# Design review of an antibody Fv against a Thiocapsa DUF2950 protein

The target was the DUF2950 domain-containing protein from Thiocapsa sp. KS1.

Target sequence: MGPLVDDAIEEGYEVGDDGEGRRPYHGYYFKILTAQGPSAPGGAKPYLEGGKLADGFGLLAWPASYGNSGIMSFQVNQRGLVYQADLGEDTAAVAEAIDAYDPGEGWEPVVD

Starting Fv, numbered sequentially along each chain: VH: QVQLQESGPGLVAPSQSLSITCTVSGFPLLLTIINWVRQPPGKGLEWLGMILYEDITAYNSALKSRLSISKDNSKSQVFLKMNSLHTDDTARYYCARAVREGALYWGQGTTVTVSS VL: DIVLTQSPASLSASVGETVTITCRASGNIDKYVAWYQQKQGKSPQLLVYYASNLADGVPSRFSGSGSGTQYSLKINSLQPDDFGSYYCQHTENFPYTFGGGTKLEIK

This is the structural model for those sequences.
């Protein structure tokens, strides 16, 4: 039983990319990334093949209320290294436009 | 420091189900990629699967029909469930965190014996 | 699924020797190889990731190399603490798989 993930998959994941209907978790919104971009190790590629996540999966997290619930946004894929970035006051708009795991310029690794 | 602690049933009868809990501390579970790996006595390592977000999973192809991985971020726990156990499922079961390029930092493991 | 073949399956060596363990993949894994050491009764410990990067705290006498389908772990100047089992793992695509292991014993 995983209602948060099930809701995200059924409500918006396969239908569209907008943030309408997202529910924050601990002050953050989350989005599944179904591809990686050119800055990712291995270069750009889709994660979906035949409608399923075959070669990877990613996650993007951003503050639901920039400056109040958090500053940094985060991304990670199946290979485990978390990157962070301060996307600024336009964080929601920037995050909504991100559709791939792509830790390019501005993203720094989060190290233990 | 990140710590991973597995907790399981020890002894389970064949045909029953196995449930193992991995408790994660020292790092937010929500952003943590957890893998499950097992090792039968005296044998090598077998990858079972991984989970990123609650239901975003990948599984060992041969075991996929019997496996389910889930997590509860509020409790910092990841769960492995395996149905229809056989004596060949006797093994030490590890949870492990992916850290760089899919490489793993391992928990201590928990031994599950499948026997009548 | 990609199969990893490790060789040798077992190896005896003396302290001070240099040994090499190999891992051959049934398909290209683009350096997505990790190496682990496992001592009797203990959990595996990460030695090398992405074919050649040493994990934190791993002595420089360990090194990894390779590309494509052929990878190696080299241990220079063996120490008593180096005896145990070694495993490679690929993380190129799902499912991930492990090599069969190499047991390194003191001669």
């Amino acid at each position: 039983m995983g209602p948060l993930v099930d809701d995200a998959i059924e409500e918006g994941y396969e239908v569209g990319d907008d943030g309408e209907g997202r529910r924050p978790y601990h002050g953050y919104y989350f989005k599944i990334l179904t591809a990686q971009g050119p800055s990712a190790p291995g270069g750009a590629k889709p994660y979906l093949e035949g409608g399923k996540l075959a070669d990877g999966f990613g996650l993007l997290a951003w503050p639901a209320s920039y400056g109040n619930s958090g500053i940094m946004s985060f991304q990670v894929n199946q290979r485990g290294l978390v990157y962070q970035a301060d996307l600024g006051e336009d964080t929601a708009a920037v995050a909504e436009a991100i559709d791939a795991y792509d830790p390019g310029e501005g993203w720094e690794p989060v190290v233990d | 420091q990140v710590q991973l602690q597995e907790s399981g049933p020890g002894l389970v009868a064949p045909s029953q189900s196995l449930s193992i809990t991995c408790t994660v501390s020292g790092f937010p579970l929500l952003l943590t990629i957890i893998n499950w790996v097992r090792q039968p006595p005296g044998k090598g390592l077998e990858w079972l699967g991984m989970i990123l977000y609650e239901d975003i999973t990948a599984y060992n192809s041969a075991l996929k029909s019997r496996l389910s991985i889930s997590k509860d971020n509020s409790k910092s726990q990841v769960f492995l469930k395996m149905n229809s156990l056989h004596t060949d499922d006797t093994a030490r079961y590890y949870c492990a965190r992916a850290v760089r390029e899919g490489a793993l930092y391992w928990g201590q493991g928990t031994t599950v014996t499948v026997s009548s | 699924d990609i199969v990893l073949t490790q060789s040798p399956a077992s190896l005896s060596a003396s302290v001070g020797e240099t040994v090499t363990i190999t891992c051959r993949a049934s398909g290209n894994i683009d350096k997505y190889v990790a190496w682990y050491q496992q001592k009797q009764g203990k959990s595996p410990q990460l030695l090398v990731y992405y074919a050649s990067n040493l994990a934190d705290g791993v002595p420089s006498r360990f090194s990894g190399s390779g590309s494509g389908t052929q990878y190696s772990l080299k241990i220079n100047s063996l120490q008593p603490d180096d005896f145990g089992s070694y495993y490679c793992q690929h993380t190129e695509n799902f499912p991930y798989t492990f090599g069969g292991g190499t047991k390194l014993e003191i001669k």

All structures and changes in binding were computed predictions, not measurements.

## Heavy-chain Glu101 to Asp and light-chain Tyr32 to Phe

Heavy-chain Glu101 shared a backbone hydrogen bond with target Arg79. Light-chain Tyr32 lay against that arginine, hydrogen-bonding to it and to the backbone of target Pro41 and Gly42.

With Asp and Phe in their places, the candidate was far superior by the score and became the current lead. Asp101 kept the backbone bond, while Phe32 rested against Pro41, Gly42 and Arg79 without hydrogen bonds. Nonpolar contact may suffice on that patch, but neither swap could be credited separately.

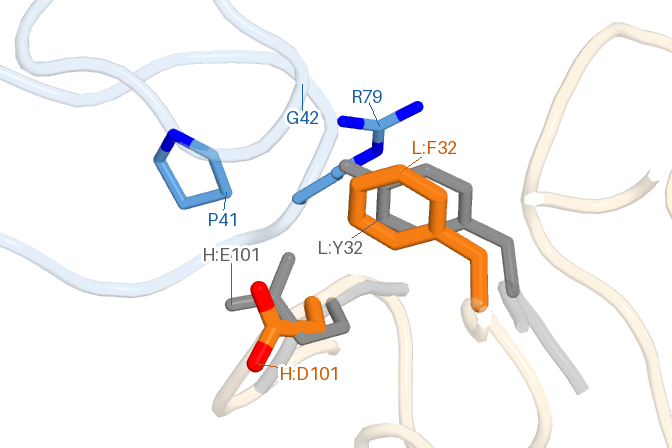
Light-chain Tyr32 to Phe and heavy-chain Glu101 to Asp, with old side chains gray, new ones orange, and target Pro41, Gly42 and Arg79 blue. Dashes in these pictures mark polar contacts in a single prediction; the text goes by what most predictions agree on, which may be fewer bonds.

## Heavy-chain Leu30 to Phe and Tyr105 to His

Heavy-chain Leu30 contacted target Tyr25 and Phe30, while heavy-chain Tyr105 only grazed target Asp112.

The swaps were predicted to be tolerated, and the current lead stood. The new phenylalanine touched target Phe30 but not Tyr25, which gained a hydrogen bond to the backbone of heavy-chain Ser74. His105 remained peripheral. Loss and gain may have balanced.

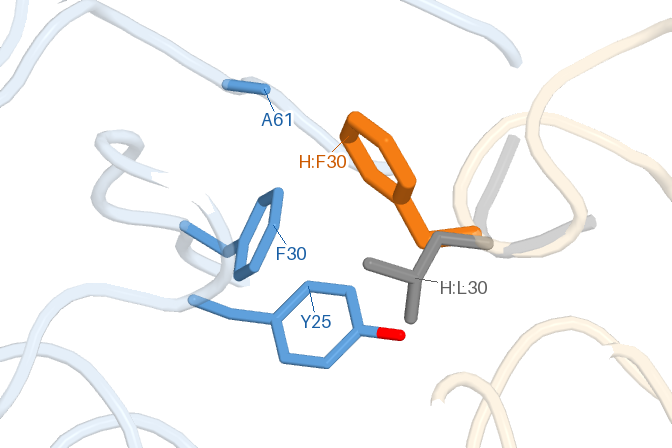
Heavy-chain Leu30 to Phe, beside target Tyr25, Phe30 and Ala61.

## Heavy-chain Arg100 to Gln and Gly102 to Asn

In CDR-H3, Arg100 brushed target Arg79 and Leu81, and Gly102 formed a backbone hydrogen bond with Arg79.

This pair was predicted to weaken binding greatly and was dropped. Gln100 met Leu81 and Asn102 kept the bond while pressing against Arg79, but heavy-chain Phe27 lost target Val82 and light-chain Phe32 lost target Gly42. Replacing a flexible glycine may have strained the loop, although that swap was not isolated.

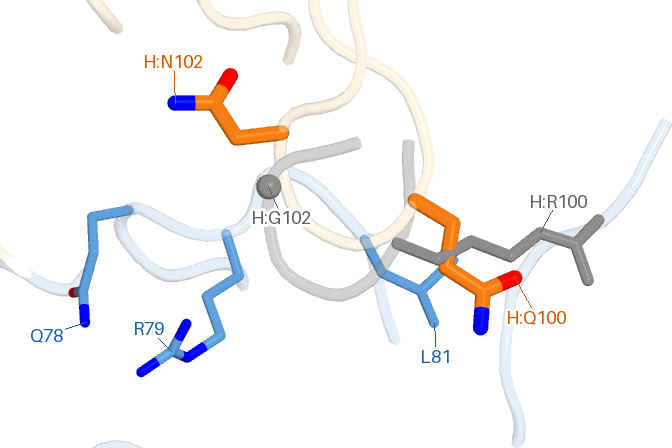
Heavy-chain Gly102 to Asn and Arg100 to Gln, with target Gln78, Arg79 and Leu81.

## Heavy-chain Ile33 to Val

Ile33 in CDR-H1 sat against target Gln78 and Gly80.

Trimming it to valine was predicted to be advantageous, and this candidate became the current lead. Val33 touched the same residues, so the contacts did not explain the gain. A smaller branched side chain may fit more easily against this target loop.

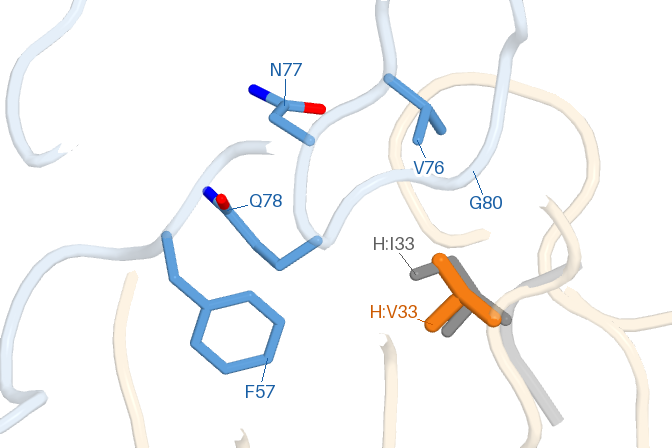
Heavy-chain Ile33 to Val, among target Phe57, Val76, Asn77, Gln78 and Gly80.

## Heavy-chain Asp55 to Glu and Thr57 to Ser

In CDR-H2, Asp55 had no lasting contact with the target, and Thr57 only skimmed target Phe57.

The candidate was level with the current lead by the score and was not kept. Glu55 and Ser57 were just as uninvolved, which probably explained the indifference, although heavy-chain Arg100 settled against target Leu81.

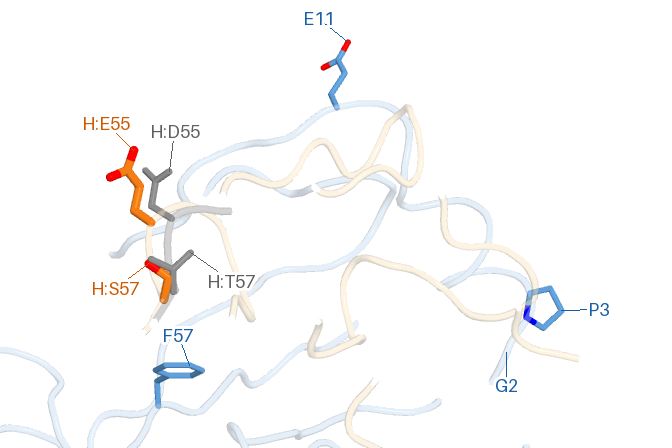
Heavy-chain Asp55 to Glu and Thr57 to Ser, with target Gly2, Pro3, Glu11 and Phe57.

## Heavy-chain Tyr59 to Trp

Tyr59, also in CDR-H2, made no consistent target contact.

Tryptophan was predicted to be tolerated but was not adopted. The larger ring found no partner either. Heavy-chain Met50, Leu52 and Tyr53 lost some packing and heavy-chain Arg100 gained some, with little apparent net effect.

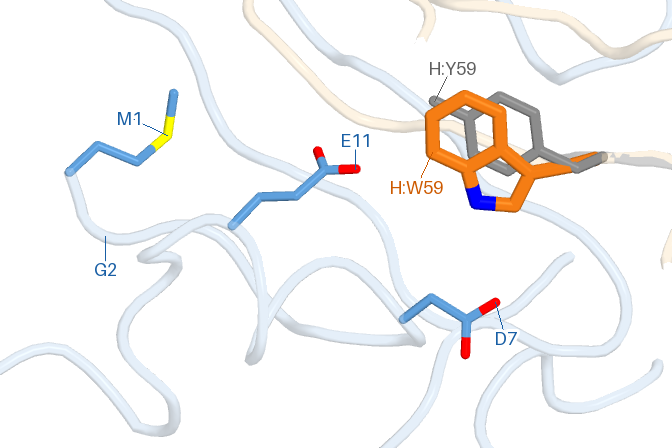
Heavy-chain Tyr59 to Trp, with target Met1, Gly2, Asp7 and Glu11.

## Heavy-chain Leu52 to Glu and light-chain Phe32 to Tyr

Heavy-chain Leu52 covered target Phe57, Gly58 and Leu59. Light-chain Phe32, here returned to tyrosine, had rested on target Pro41, Gly42 and Arg79.

By the score, the candidate was far inferior and was discarded. No reliable bound arrangement emerged. Burying a carboxylate against a hydrophobic patch was a plausible cause, but restoring the tyrosine could also have contributed.

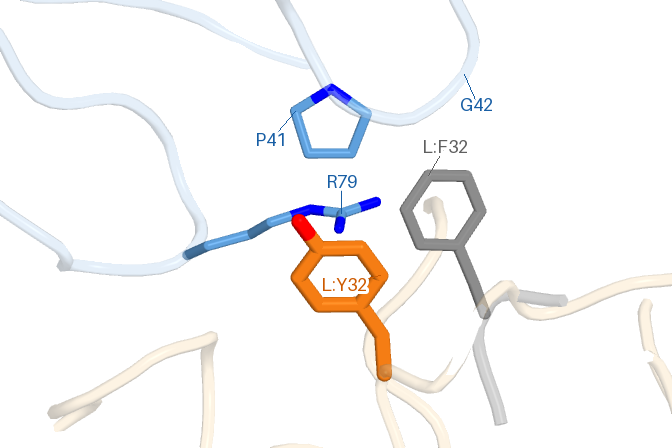
Light-chain Phe32 to Tyr, beside target Pro41, Gly42 and Arg79.

## Heavy-chain Phe27 to Val and Leu52 to Gly

Heavy-chain Phe27 lay on target Val82 and Val110, and heavy-chain Leu52 on target Phe57, Gly58 and Leu59.

Shrinking both was predicted to be severely damaging, so the current lead stayed. Val27 fell out of contact and Gly52 scarcely reached Phe57. The Fv shifted, costing heavy-chain Leu30, Leu31 and Val33 some packing. One or both bulky side chains probably helped seat the heavy chain.

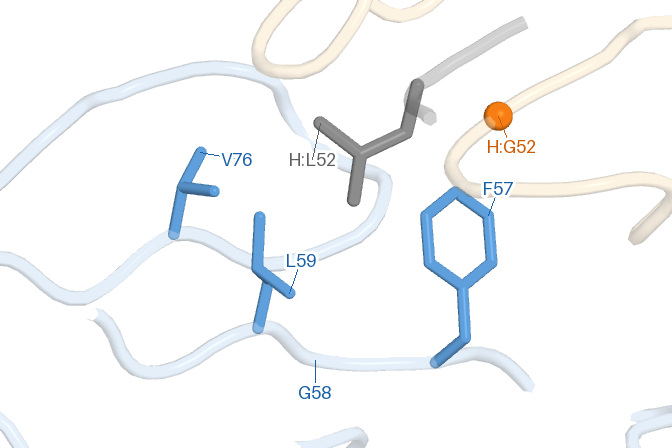
Heavy-chain Leu52 to Gly, with target Phe57, Gly58, Leu59 and Val76.

## Heavy-chain Asp55 to Glu

Heavy-chain Asp55, which lacked a stable target partner, was now lengthened on its own.

Predicted binding hardly changed, and the swap was left out. Glu55 came near the like charge of target Asp7, while heavy-chain Tyr53 picked up target Tyr13. Any repulsion was apparently small or offset.

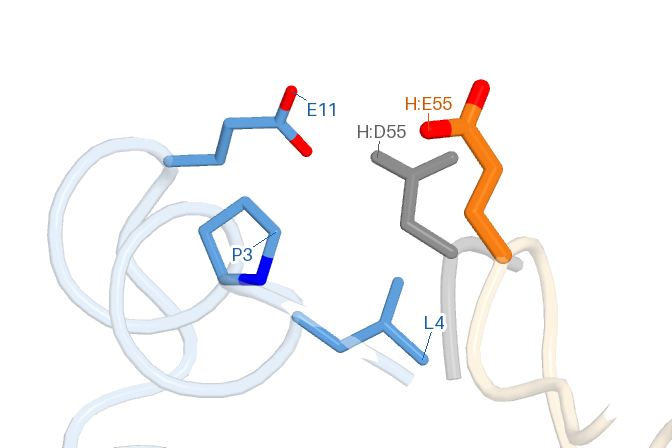
Heavy-chain Asp55 to Glu, with target Pro3, Leu4 and Glu11.

## Heavy-chain Leu30 to Pro

Leu30 in CDR-H1 leaned on target Tyr25 and Phe30.

Proline was comparable by the score and did not displace the current lead. It kept Phe30 and exchanged Tyr25 for target Ile9, while heavy-chain Arg100 gained target Leu81. As with phenylalanine earlier, the position seemed to accept a different nonpolar shape.

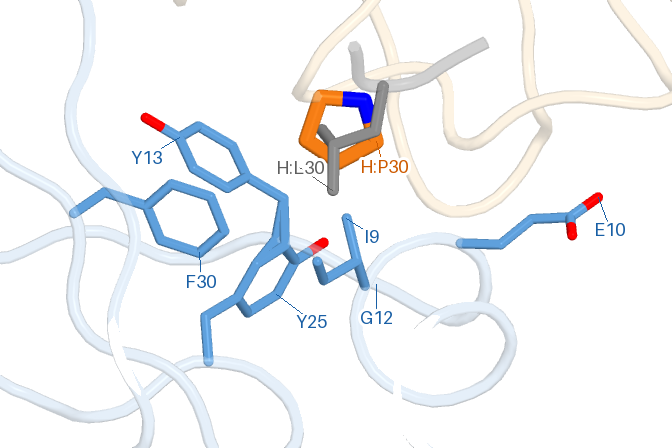
Heavy-chain Leu30 to Pro, with target residues including Ile9, Tyr13, Tyr25 and Phe30.

## Heavy-chain Tyr53 to Glu and light-chain Phe32 to Leu

Heavy-chain Tyr53 contacted target Phe30, Ile32 and Leu59, and light-chain Phe32 contacted target Pro41, Gly42 and Arg79.

Together the swaps were predicted to be tolerated, though neither was carried forward. Glu53 only grazed target Ile9 and Leu59, while light-chain Leu32 retained Pro41 and Arg79. Heavy-chain Leu31 left target Val82 for Leu59 and Val76, perhaps compensating for the missing tyrosine ring.

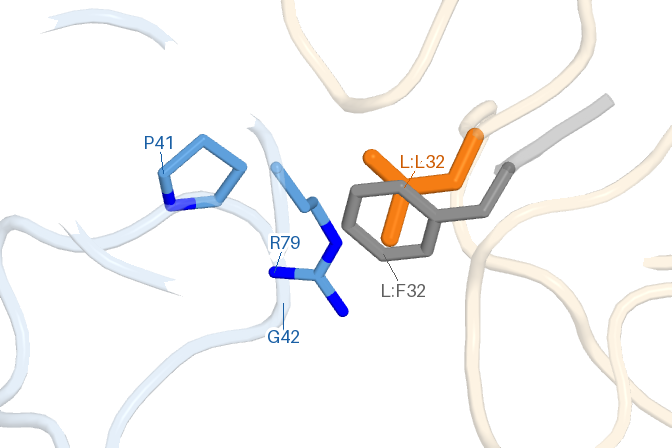
Light-chain Phe32 to Leu, beside target Pro41, Gly42 and Arg79.

## Heavy-chain Phe27 to Arg and Asp101 to Ala

Heavy-chain Phe27 covered target Val82 and Val110, and heavy-chain Asp101 bonded backbone to backbone with target Arg79.

The combination was predicted to weaken binding sharply and was rejected. Its placement on the target was too uncertain to assign contacts. A charged arginine would likely suit the valines poorly, but either swap could have been responsible.

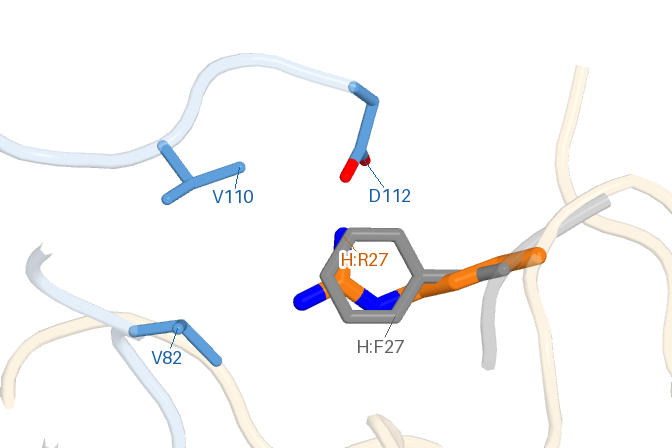
Heavy-chain Phe27 to Arg, overlaid on the earlier design's pose, with target Val82, Val110 and Asp112.

## Heavy-chain Asp101 to Ala and light-chain Asp30 to Asn

Heavy-chain Asp101 had its backbone bond to target Arg79, whereas light-chain Asp30 had no regular target contact.

This candidate was far inferior by the score and was set aside, again without a dependable pose. Ala101, shared with the previous candidate, was the likelier cause, though never tested alone. The contacts did not explain this, since alanine can make the same backbone bond. Aspartate may support the loop's shape or complement the charge of Arg79.

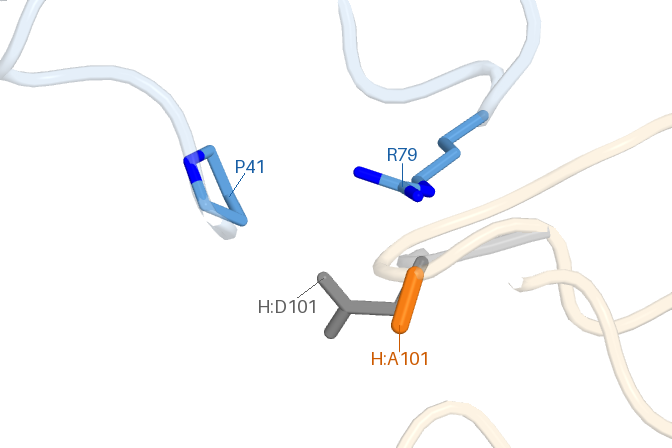
Heavy-chain Asp101 to Ala, overlaid on the earlier design's pose, with target Pro41 and Arg79.

## Heavy-chain Arg100 to Asn

Heavy-chain Arg100 made only glancing contact with target Arg79 and Leu81.

Asparagine was predicted to be neutral, leaving the current lead in place. It touched those residues just as lightly, suggesting that the long, charged side chain was dispensable. Heavy-chain Asn73 lost target Tyr25, and heavy-chain Asp101 lost its backbone bond to Arg79, without evident cost.

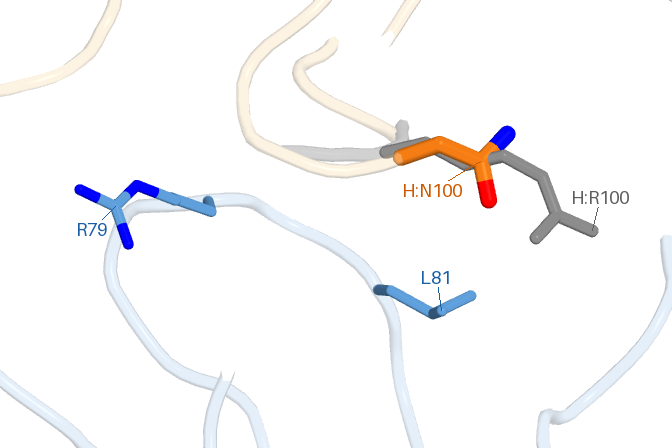
Heavy-chain Arg100 to Asn, beside target Arg79 and Leu81.

## Heavy-chain Phe27 to Thr and light-chain Phe94 to His

Heavy-chain Phe27 rested on target Val82 and Val110. Phe94 in CDR-L3 lay across target Ala54, Gly56, Phe57 and Gln78.

These swaps were predicted to be damaging and were not retained. Thr27 disengaged, and heavy-chain Asp101 lost its backbone bond. His94 hydrogen-bonded to the Ala54 backbone and touched target Ala54, Asp55 and Gly56, but left Phe57 and Gln78. The new bond probably could not repay the lost aromatic packing.

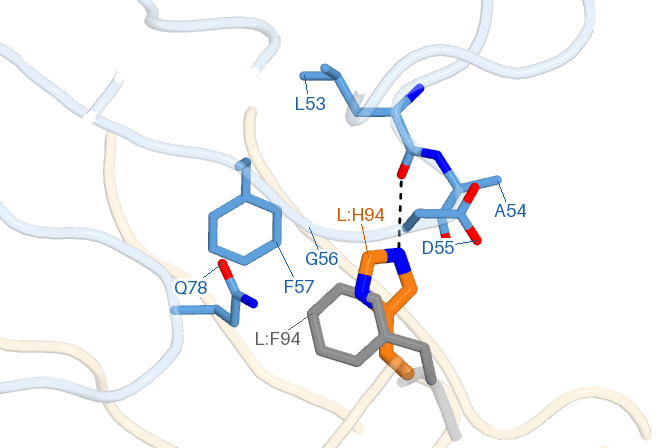
Light-chain Phe94 to His, with target Leu53 through Phe57 and Gln78.

## Heavy-chain Ile56 to Leu and Arg100 to Asn

Heavy-chain Ile56 nestled against target Ile32, Leu53 and Phe57, while heavy-chain Arg100 brushed target Arg79 and Leu81.

The pair was predicted to strengthen binding and became the current lead. Leu56 kept Ile32 and Phe57 but not Leu53, Asn100 stayed peripheral, and heavy-chain Leu52 lost target Gly58 and Leu59. Because Asn100 alone had been neutral, the gain likely came from Leu56, alone or in combination. Its different branching may fit better, though the contacts showed no clear reason.

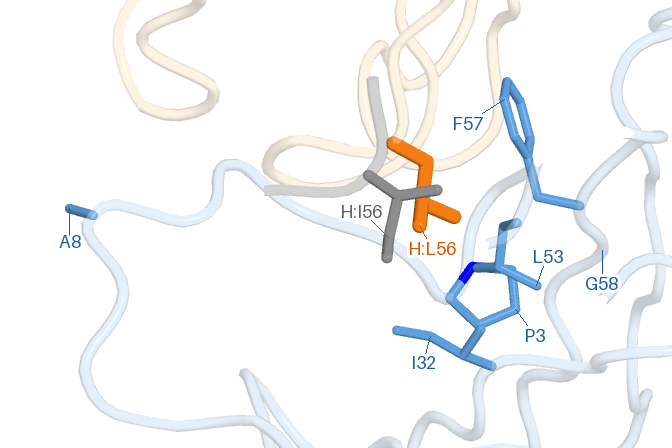
Heavy-chain Ile56 to Leu, with target residues including Ile32, Leu53, Phe57 and Gly58.

## The final design and what the target favors

The best design combined heavy-chain Ile33 to Val, Ile56 to Leu, Arg100 to Asn and Glu101 to Asp with light-chain Tyr32 to Phe. It was far superior to the start by the score, with a confidently predicted interface.

Final Fv: VH: QVQLQESGPGLVAPSQSLSITCTVSGFPLLLTVINWVRQPPGKGLEWLGMILYEDLTAYNSALKSRLSISKDNSKSQVFLKMNSLHTDDTARYYCARAVNDGALYWGQGTTVTVSS VL: DIVLTQSPASLSASVGETVTITCRASGNIDKFVAWYQQKQGKSPQLLVYYASNLADGVPSRFSGSGSGTQYSLKINSLQPDDFGSYYCQHTENFPYTFGGGTKLEIK

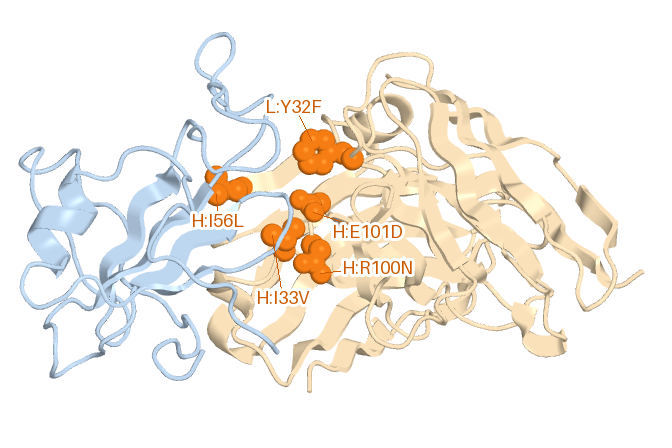
The final complex, with the target pale blue, the Fv pale orange and side chains differing from the start as orange spheres.

The predictions favored broad hydrophobic coverage by the heavy chain. Its Phe27 and Leu31 covered the surface around target Val82, and its Met50, Leu52 and Leu56 joined light-chain Phe94 around target Phe57. Valine was preferred to isoleucine at heavy-chain position 33, against target Gln78 and Gly80.

Target Arg79 was the polar center, held by the backbones of heavy-chain Gly102 and light-chain Thr91 and Glu92. The favored designs flanked it with aspartate at heavy-chain position 101 and a nonpolar side chain at light-chain position 32. Heavy-chain Arg97, never varied, added a salt bridge to target Asp112.

Heavy-chain positions 30, 53, 55, 57, 59, 100 and 105 each accepted some change. Although the evidence came from paired swaps, the predictions favored keeping heavy-chain Asp101 and Gly102 and light-chain Phe94, and avoiding small or charged replacements for heavy-chain Phe27 and Leu52.